# A two-helix minibinder against a YceI family protein

The starting design is a 64-residue minibinder whose two helices, joined by a loop, lie across the strands of a YceI family protein from an Acidobacteriota bacterium.

Target: MTNNPENLGIRYRIDASRSSFTAQAFAEGMLSFMGHNPTFAVGRYGGEIQLDSDNREVDSMLLIAQADKLSLLDKVSAKDAAEIENTMREEVLEISRHPEIVFVSRDVSMRQIADNRYAIKINGSLSLHGETRGRTIEAEAEISGKTIRAQGEFKLKQSDFNIKKVKALGGTLKVKDEVEISFDITAEI

Starting design: MEDEDEDEDEELEELEEERRELVEEFRELLEEDEEGDSNNPEDREKFKELAKRFQEVFDRMERQ

In silico complex, binder last:
Amino acid sequence: MTNNPENLGIRYRIDASRSSFTAQAFAEGMLSFMGHNPTFAVGRYGGEIQLDSDNREVDSMLLIAQADKLSLLDKVSAKDAAEIENTMREEVLEISRHPEIVFVSRDVSMRQIADNRYAIKINGSLSLHGETRGRTIEAEAEISGKTIRAQGEFKLKQSDFNIKKVKALGGTLKVKDEVEISFDITAEI
Amino acid sequence: MEDEDEDEDEELEELEEERRELVEEFRELLEEDEEGDSNNPEDREKFKELAKRFQEVFDRMERQ
């Protein structure tokens, strides 16, 4: 008869200084003519990943990002960057009403593909712009000792989050409904 | 009898408020970790419970 201690999870804290989240929209109109798809970095976020040490499974994953900390990565004039970022904050995300973006996993499957490397499938919920939608996110992760590094990308439709078509720069910047979220997350004990 | 939509709006507003309380609770948990070693069993259980509560709230929000 084993003296069964509680399953003790291992907590990995997301290290934003070694991580990145970007959102890339796909431009139509003037910016598309110039070959640019606007890309935004998420500047402030935190989160935690907890593994079940007995089974090497993800018990839970929770991430919070500040909607007002998106910054445009593209090289444009300071005036245009400010206008684009203001449109994102005030018209797209409506940060005064919806200051946080939250993701929580419901279940995560892991399949080992090499030493310390796993194919990850995350079924979870994304709360964005006052709407909550289920998402399946695929990632490749390296889990070694004290560190998790997970990389991947997924698409989402702005219309699924009640984000209406917006225009900036006098109507010369229009974007398609789909955006691509890319992430490269490092988390440590 | 004119306010059928108010019940749905009220439920969503309550869920939004609960989400915000969970966000604040999560931020407090993260700040406590930074101030000390909180890899103890009690803090691990707090995180698991918080994630479960988020899942429950978000499941309801998705049905709205």

Binder Val23, Phe26, Phe47, Phe54 and Phe58 cover a nonpolar patch formed by target Leu62, Ile64, Val102 and Val104. Around it, the binder's arginines pair with target Glu100, and its acidic residues with target Arg11, Arg13 and Arg106.

All structures and changes in binding described here are computed predictions, untested by measurement. Each mutant is made from, and compared with, the working design, meaning the best so far. Mutations always refer to the binder, and the residues they contact belong to the target.

## 1. Binder positions 39 and 43

The mutant p.Asn39Leu + p.Asp43Glu alters loop residue Asn39, which grazes target Arg11 and Ile189, and Asp43 of the second helix, which grazes Arg11. It is predicted to be damaging and is set aside. No reliable pose emerges, and such faint original contacts do not explain the loss.

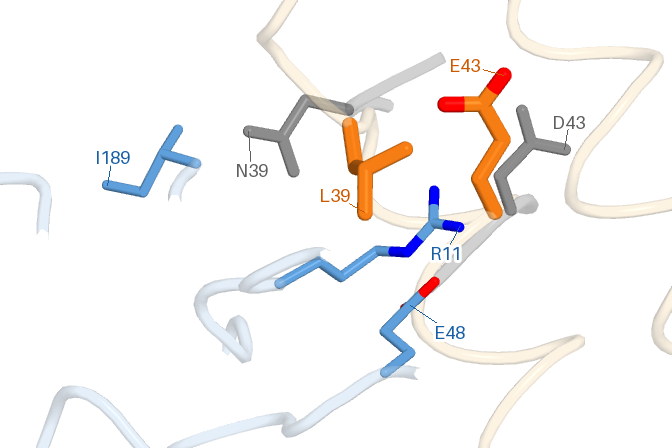
Mutant p.Asn39Leu + p.Asp43Glu is laid onto the earlier pose near Arg11, Glu48 and Ile189, with old side chains gray, new ones orange and target residues blue. The close-ups each come from a single predicted structure, whose polar contacts are dashed; the text follows the consensus of the predictions, so the two can differ.

## 2. Binder positions 40 and 44

In p.Asn40Glu + p.Arg44Gln, the loop's Asn40 has no lasting partner, while Arg44 lies against target Gly9 and Arg11 and hydrogen-bonds with Gly9 and Gln50. The pair is predicted to be strongly advantageous and becomes the working design.

Gln44 keeps those hydrogen bonds and rests on target Leu8 and Gly9; Glu40 stays free. Binder Asp33 trades its salt bridge with target Arg13 for a backbone hydrogen bond. Removing a positive charge beside Arg11 plausibly helps, although neither mutation is tested alone.

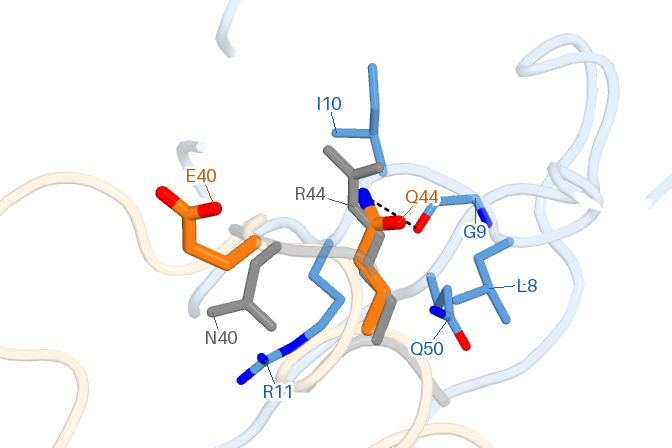
Mutant p.Asn40Glu + p.Arg44Gln is shown with target Leu8, Gly9, Arg11 and Gln50.

## 3. Binder positions 33, 51, 59 and 62

Next comes p.Asp33Asn + p.Ala51Pro + p.Asp59Asn + p.Glu62Asp. Asp33 pairs with target Arg11, Ala51 brushes Ser60 and Val104, and Asp59 and Glu62 both pair with Arg106. The combination is predicted to be severely damaging and is dropped.

The binder has no dependable placement. Proline probably disrupts the second helix, while neutralizing or shortening the acids may weaken their salt bridges.

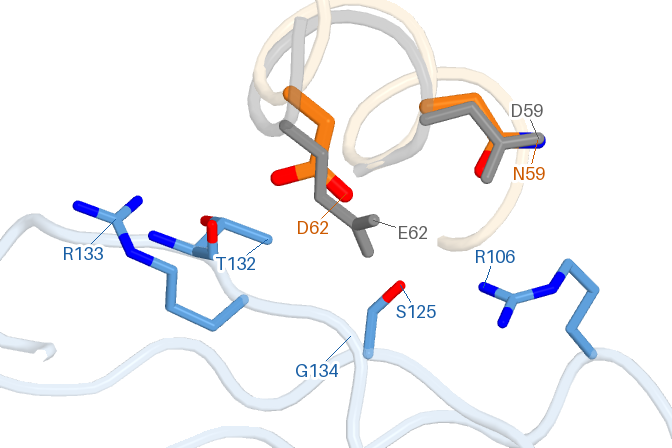
Mutations p.Asp59Asn + p.Glu62Asp are shown with target Arg106, Ser125, Thr132 and Arg133.

## 4. Binder positions 58 and 62

The mutant p.Phe58Tyr + p.Glu62Ile changes the end of the second helix. Phe58 covers target Val102, Val104, Ser125, Ser127 and Thr132; Glu62 bonds with Arg106 and Ser125 and leans on Thr132 and Arg133. With little net change, the pair is predicted to be tolerated, and the working design stands.

Tyr58 keeps the ring's contacts. Ile62 loses the polar bonds but retains the packing, suggesting that this salt bridge is dispensable here.

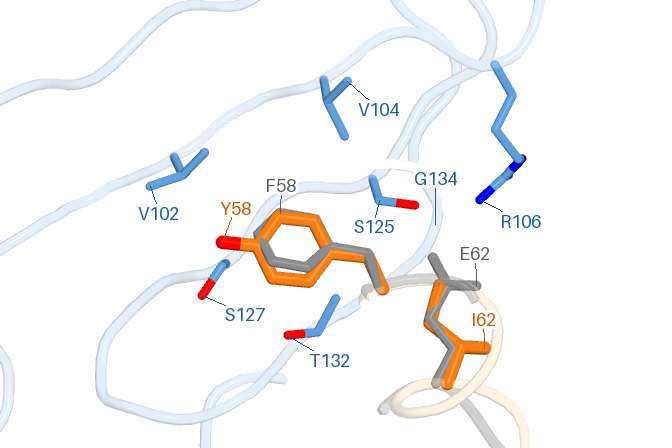
Mutant p.Phe58Tyr + p.Glu62Ile is shown with target Val104, Arg106, Ser125 and Thr132.

## 5. Binder positions 27 and 30

On the first helix, p.Arg27Tyr + p.Leu30Val replaces an arginine bonded to target Gln66 and Glu100, and a leucine resting on Gly46 and Glu48. The mutant is predicted to be tolerated, about level with the working design, and is not adopted.

Tyr27 still hydrogen-bonds to Gln66, while the shorter Val30 only skims Glu48. Apparently neither the salt bridge to Glu100 nor leucine's reach is essential.

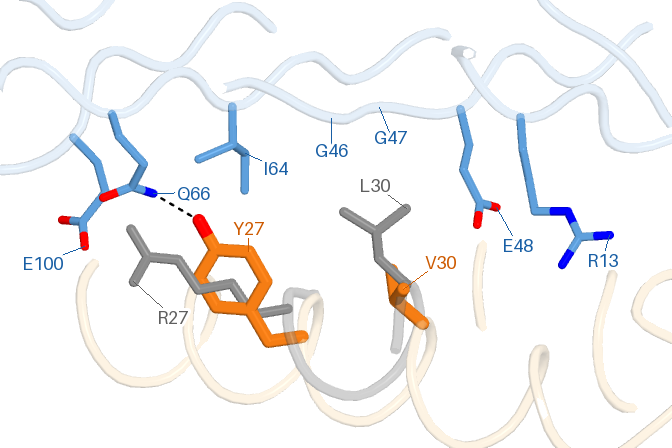
Mutant p.Arg27Tyr + p.Leu30Val is shown with target Gly46, Glu48, Gln66 and Glu100.

## 6. Binder positions 23 and 58

With p.Val23Thr + p.Phe58Leu, a hydroxyl enters where Val23 meets target Ile64 and Glu100, and leucine replaces the ring over Val102 and Val104. The result is predicted to be severely damaging and is discarded.

The model settles on no clear pose. A polar group against Ile64 may be costly, but the effect of Leu58 cannot be separated.

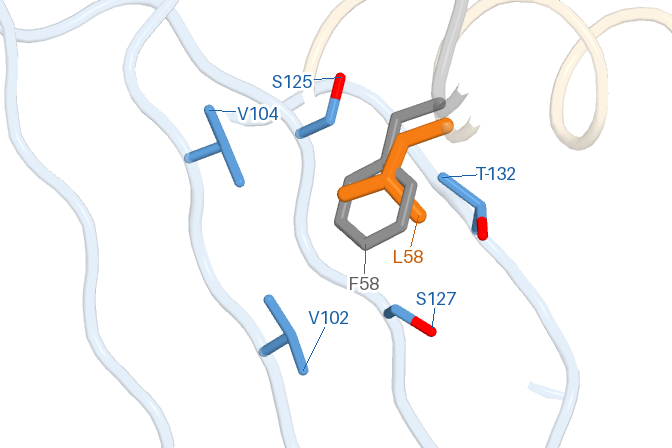
Mutation p.Phe58Leu is shown with target Val102, Val104, Ser125 and Thr132.

## 7. Binder positions 26 and 62

The mutant p.Phe26Asn + p.Glu62Lys removes a ring spanning target Gly47, Glu48, Leu62 and Ile64, and reverses the charge paired with Arg106. It is predicted to be heavily damaging and is not kept.

Its docking is uncertain. A small amide would cover the nonpolar patch poorly, and lysine could be repelled by target Arg106 and Arg133.

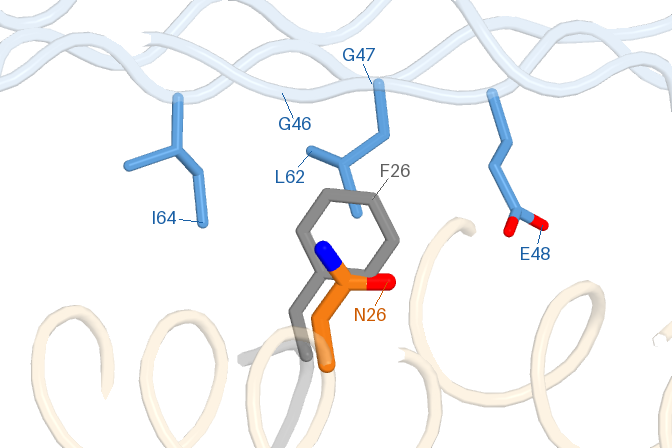
Mutation p.Phe26Asn is laid onto the earlier pose beside target Gly47, Glu48, Leu62 and Ile64.

## 8. Binder positions 48 and 58

In p.Lys48Ser + p.Phe58Tyr, Lys48 lightly contacts target Leu8, Gln50 and Asp59, while Phe58 lies over Val102 and Val104. This pairing is predicted to be severely damaging, so the working design stays.

No convincing pose results. Since Tyr58 is accommodated in mutant 4, suspicion falls on Ser48, which removes a charge near target Asp59 and favors helices less. The contacts alone do not explain so large an effect.

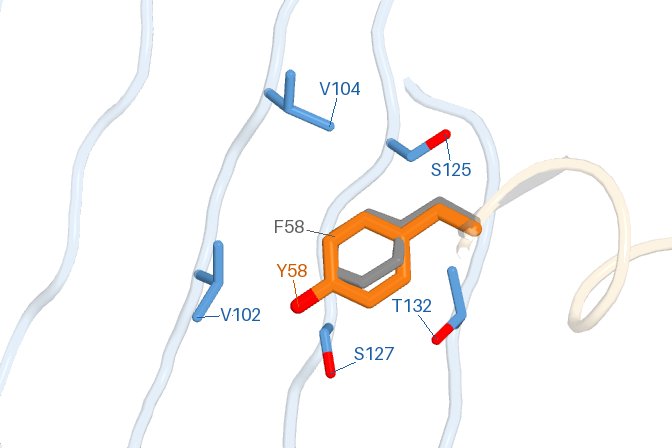
Mutation p.Phe58Tyr is shown with target Val102, Val104, Ser127 and Thr132.

## 9. Binder positions 34, 39, 47 and 58

The mutant p.Glu34Asp + p.Asn39Thr + p.Phe47Met + p.Phe58Thr reaches from the loop into the second helix. Glu34 grazes target Arg13, Asn39 hydrogen-bonds to the Arg11 backbone, Phe47 spans Arg11, Glu48, Gln50, Met61 and Leu62, and Phe58 covers Val102 and Val104. The set is predicted to be severely damaging and is abandoned.

No trustworthy complex forms. Flexible methionine may replace the broad ring at 47 poorly, though any of the mutations could contribute.

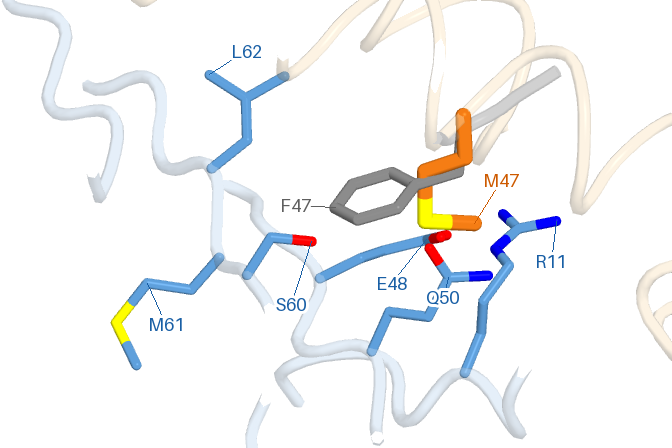
Mutation p.Phe47Met is laid onto the earlier pose near target Arg11, Glu48, Gln50 and Leu62.

## 10. Binder positions 19 and 59

Both residues in p.Arg19Leu + p.Asp59Gly form salt bridges, Arg19 with target Glu100 and Asp59 with Arg106. Their replacement is predicted to be advantageous, and this mutant becomes the working design.

Leu19 just reaches target Ser127, Gly59 has no lasting partner, and binder Phe26 gains contact with target Leu63. Exposed salt bridges often contribute little because water competes for the charges, but these contacts leave the gain largely unexplained.

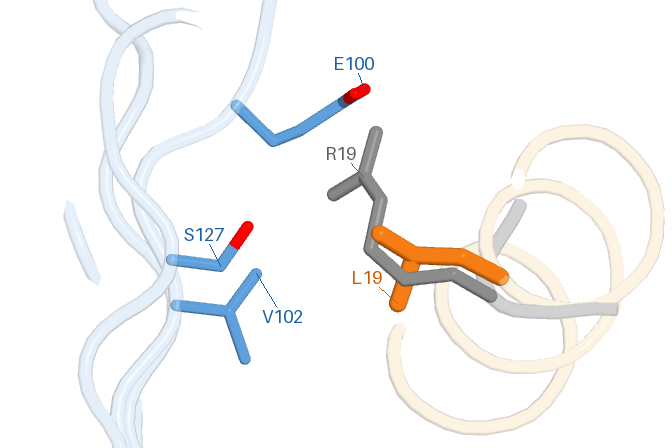
Mutation p.Arg19Leu is shown with target Glu100, Val102 and Ser127.

## 11. Binder positions 33, 47, 51 and 55

In p.Asp33Glu + p.Phe47Arg + p.Ala51Ile + p.Gln55Glu, Asp33 pairs with target Arg11, Phe47 stretches from Arg11 to Leu62, Ala51 skims Ser60 and Val104, and Gln55 hydrogen-bonds to the Ser105 backbone. Together the mutations are predicted to be heavily damaging, and none is retained.

The pose is unresolved. Arg47 is a plausible cause, since it would put a positive charge between target Arg11 and nonpolar Leu62.

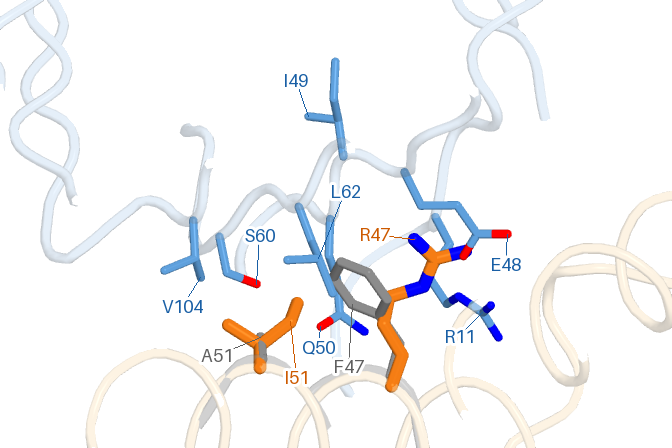
Mutations p.Phe47Arg + p.Ala51Ile are laid onto the earlier pose near target Arg11, Leu62 and Val104.

## 12. Binder positions 16, 30, 43 and 58

The mutant p.Glu16Asn + p.Leu30Val + p.Asp43Tyr + p.Phe58Thr alters both helices. Glu16 has no regular partner, Leu30 lies over target Gly46 to Glu48, Asp43 bonds to Arg11 through its backbone, and Phe58 covers Val102, Val104 and their neighbors. The combination is predicted to be advantageous and is the new working design.

Tyr43 lies against target Arg11 and Glu48 and hydrogen-bonds to Arg13 and Glu48, a role suited to a ring tipped with a hydroxyl. Asn16 bonds to the backbone of target Gly130, Val30 meets Arg13, and Thr58 keeps Val104, Ser125 and Thr132. The added polar bonds may drive the gain, and position 58 evidently need not be aromatic.

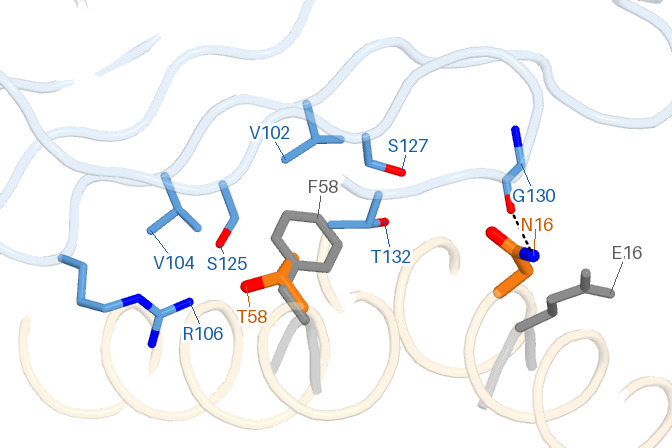
Mutations p.Glu16Asn + p.Phe58Thr are shown with target Val104, Ser125, Gly130 and Thr132.

## 13. Binder positions 33 and 43

With p.Asp33Gln + p.Tyr43Gln, glutamines replace the aspartate paired with target Arg11 and Arg13 and the tyrosine engaging both arginines and Glu48. The exchange is predicted to be damaging and is rejected.

Gln33 makes hydrogen bonds in place of salt bridges, and Gln43 only grazes Arg11. This charged cluster seems to prefer an acid and a ring, though their shares are unknown.

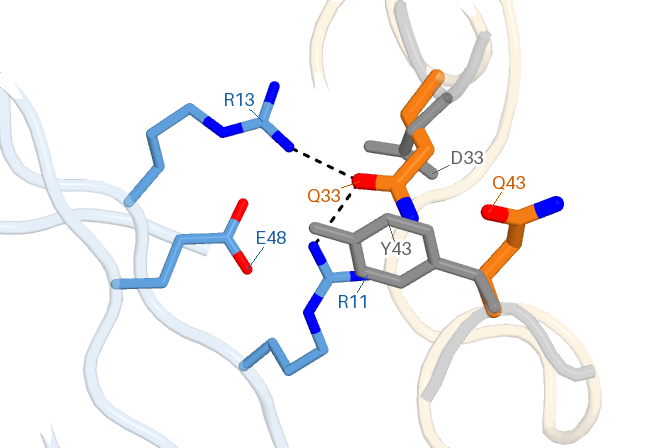
Mutant p.Asp33Gln + p.Tyr43Gln is shown with target Arg11, Arg13 and Glu48.

## 14. Binder positions 20 and 62

In p.Arg20Ser + p.Glu62Lys, Arg20 bonds to the backbone of target Arg97 and rests on Pro99, while Glu62 bonds with Arg106 and Ser125. The mutant is predicted to be severely damaging and goes no further.

No firm pose is found. Serine is probably too short to reach that target loop, and lysine again brings a positive charge toward arginines.

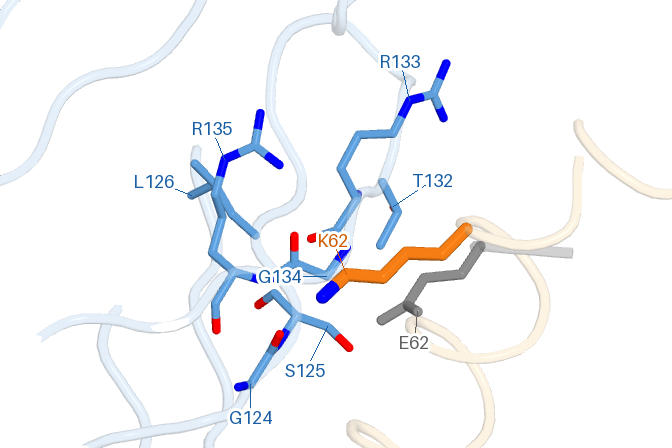
Mutation p.Glu62Lys is laid onto the earlier pose beside target Ser125, Thr132, Arg133 and Arg135.

## 15. Binder positions 45 and 62

The mutant p.Glu45Tyr + p.Glu62Arg replaces one glutamate lying against target Leu8 and another paired with Arg106. It is predicted to be strongly damaging, leaving the working design in place.

The binder cannot be positioned reliably. Charge repulsion at 62 would fit both lysine mutants and the tolerance of neutral isoleucine, although each carries a second mutation.

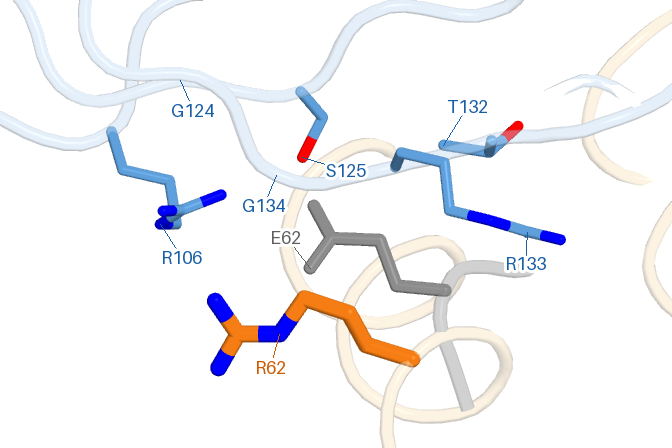
Mutation p.Glu62Arg is shown with target Arg106, Ser125, Thr132 and Arg133.

## 16. Binder positions 26 and 47

The rings in p.Phe26Leu + p.Phe47Tyr both touch target Glu48 and Leu62; Phe26 also covers Gly47 and Ile64, and Phe47 reaches Gln50. These substitutions are predicted to be damaging and are not carried forward.

Leu26 keeps only Leu62 and Ile64, and Tyr47 only Glu48. Binder Tyr43 also loses its hydrogen bond to target Arg13. The smaller leucine and the added hydroxyl probably loosen the central packing.

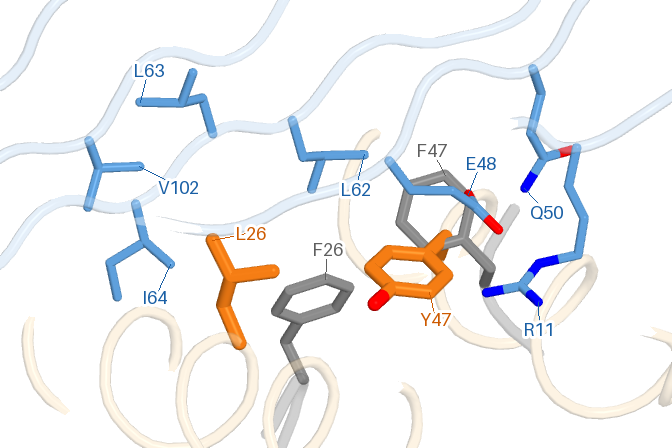
Mutant p.Phe26Leu + p.Phe47Tyr is shown with target Glu48, Gln50, Leu62 and Ile64.

## 17. Binder positions 34 and 54

In p.Glu34Arg + p.Phe54Tyr, the loop's Glu34 brushes target Arg13, and Phe54 sits on Leu62, Val102 and Val104. The pair is predicted to be severely damaging and is left behind.

There is no credible pose. The tyrosine hydroxyl may be buried without a partner, and Arg34 may repel target Arg13.

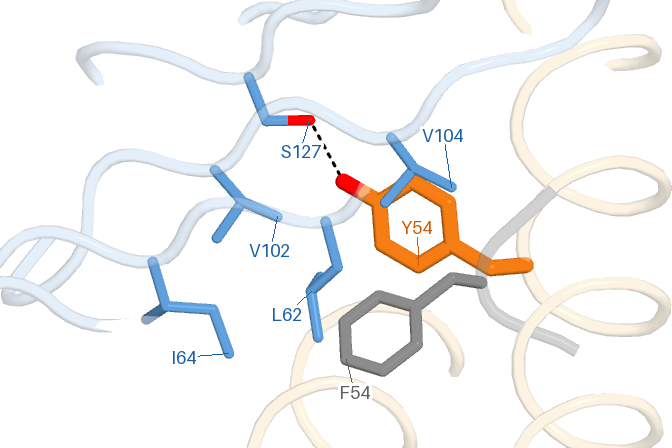
Mutation p.Phe54Tyr is shown with target Leu62, Ile64, Val102 and Val104.

## 18. Binder positions 27 and 51

The mutant p.Arg27Tyr + p.Ala51Ile changes the arginine paired with target Glu100 and the alanine that skims Ser60 and Val104. It is predicted to be advantageous and takes over as the working design.

Tyr27 now lies on target Ile64 and Ile51 on Val104, while binder Gly36 and Ser38 gain backbone hydrogen bonds to target Arg11. Wider nonpolar coverage is the likely benefit. Both mutations appear earlier without a gain, in mutants 5 and 11, so context seems to matter.

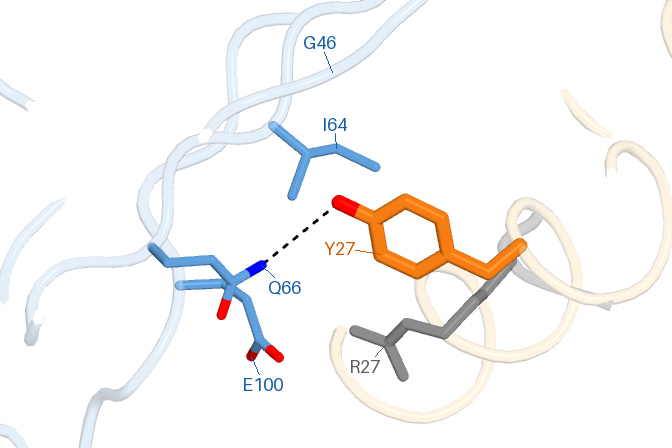
Mutation p.Arg27Tyr is shown with target Ile64, Gln66 and Glu100.

## The final design

Mutant 18, which accumulates the mutations of mutants 2, 10 and 12, is the best overall. It is predicted to be strongly advantageous relative to the start, with a confidently modelled interface.

Final design: MEDEDEDEDEELEELNEELRELVEEFYELVEEDEEGDSNEPEYQEKFKELIKRFQEVTGRMERQ

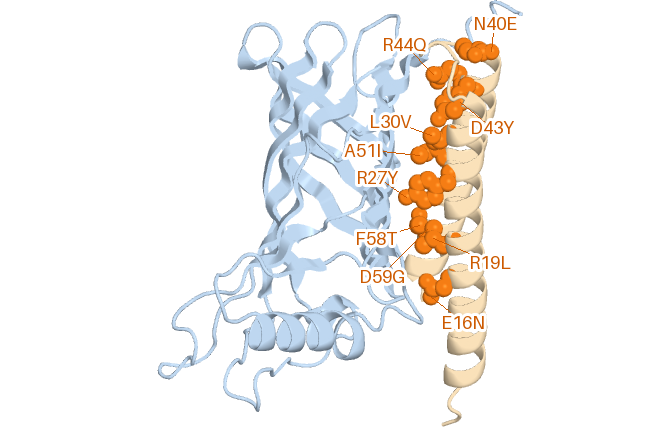
The final complex shows the target in pale blue, the binder in pale orange and side chains that differ from the start as orange spheres.

## What this target wants from a binder

The predictions favor nonpolar coverage of target Leu62, Ile64, Val102 and Val104. Binder Phe26, Phe47 and Phe54 form the center, supported by Leu19, Val23, Tyr27 and Ile51, while threonine suffices at 58.

At the rim, they favor binder Asp33 and Tyr43 against target Arg11, Arg13 and Glu48, and neutral Gln44 beside target Gly9 and Gln50. Binder Asn16 and Arg20 supply hydrogen bonds to the backbone of target loops. Position 62 suits glutamate and can accept isoleucine, and the salt bridges from binder positions 19, 27 and 59 appear expendable.

The predictions disfavor shrinking the central phenylalanines or making them polar, placing proline within the second helix, and putting positive charge near the target's arginines, especially at binder position 62. Because every mutant combines mutations, these preferences for individual positions remain inferences.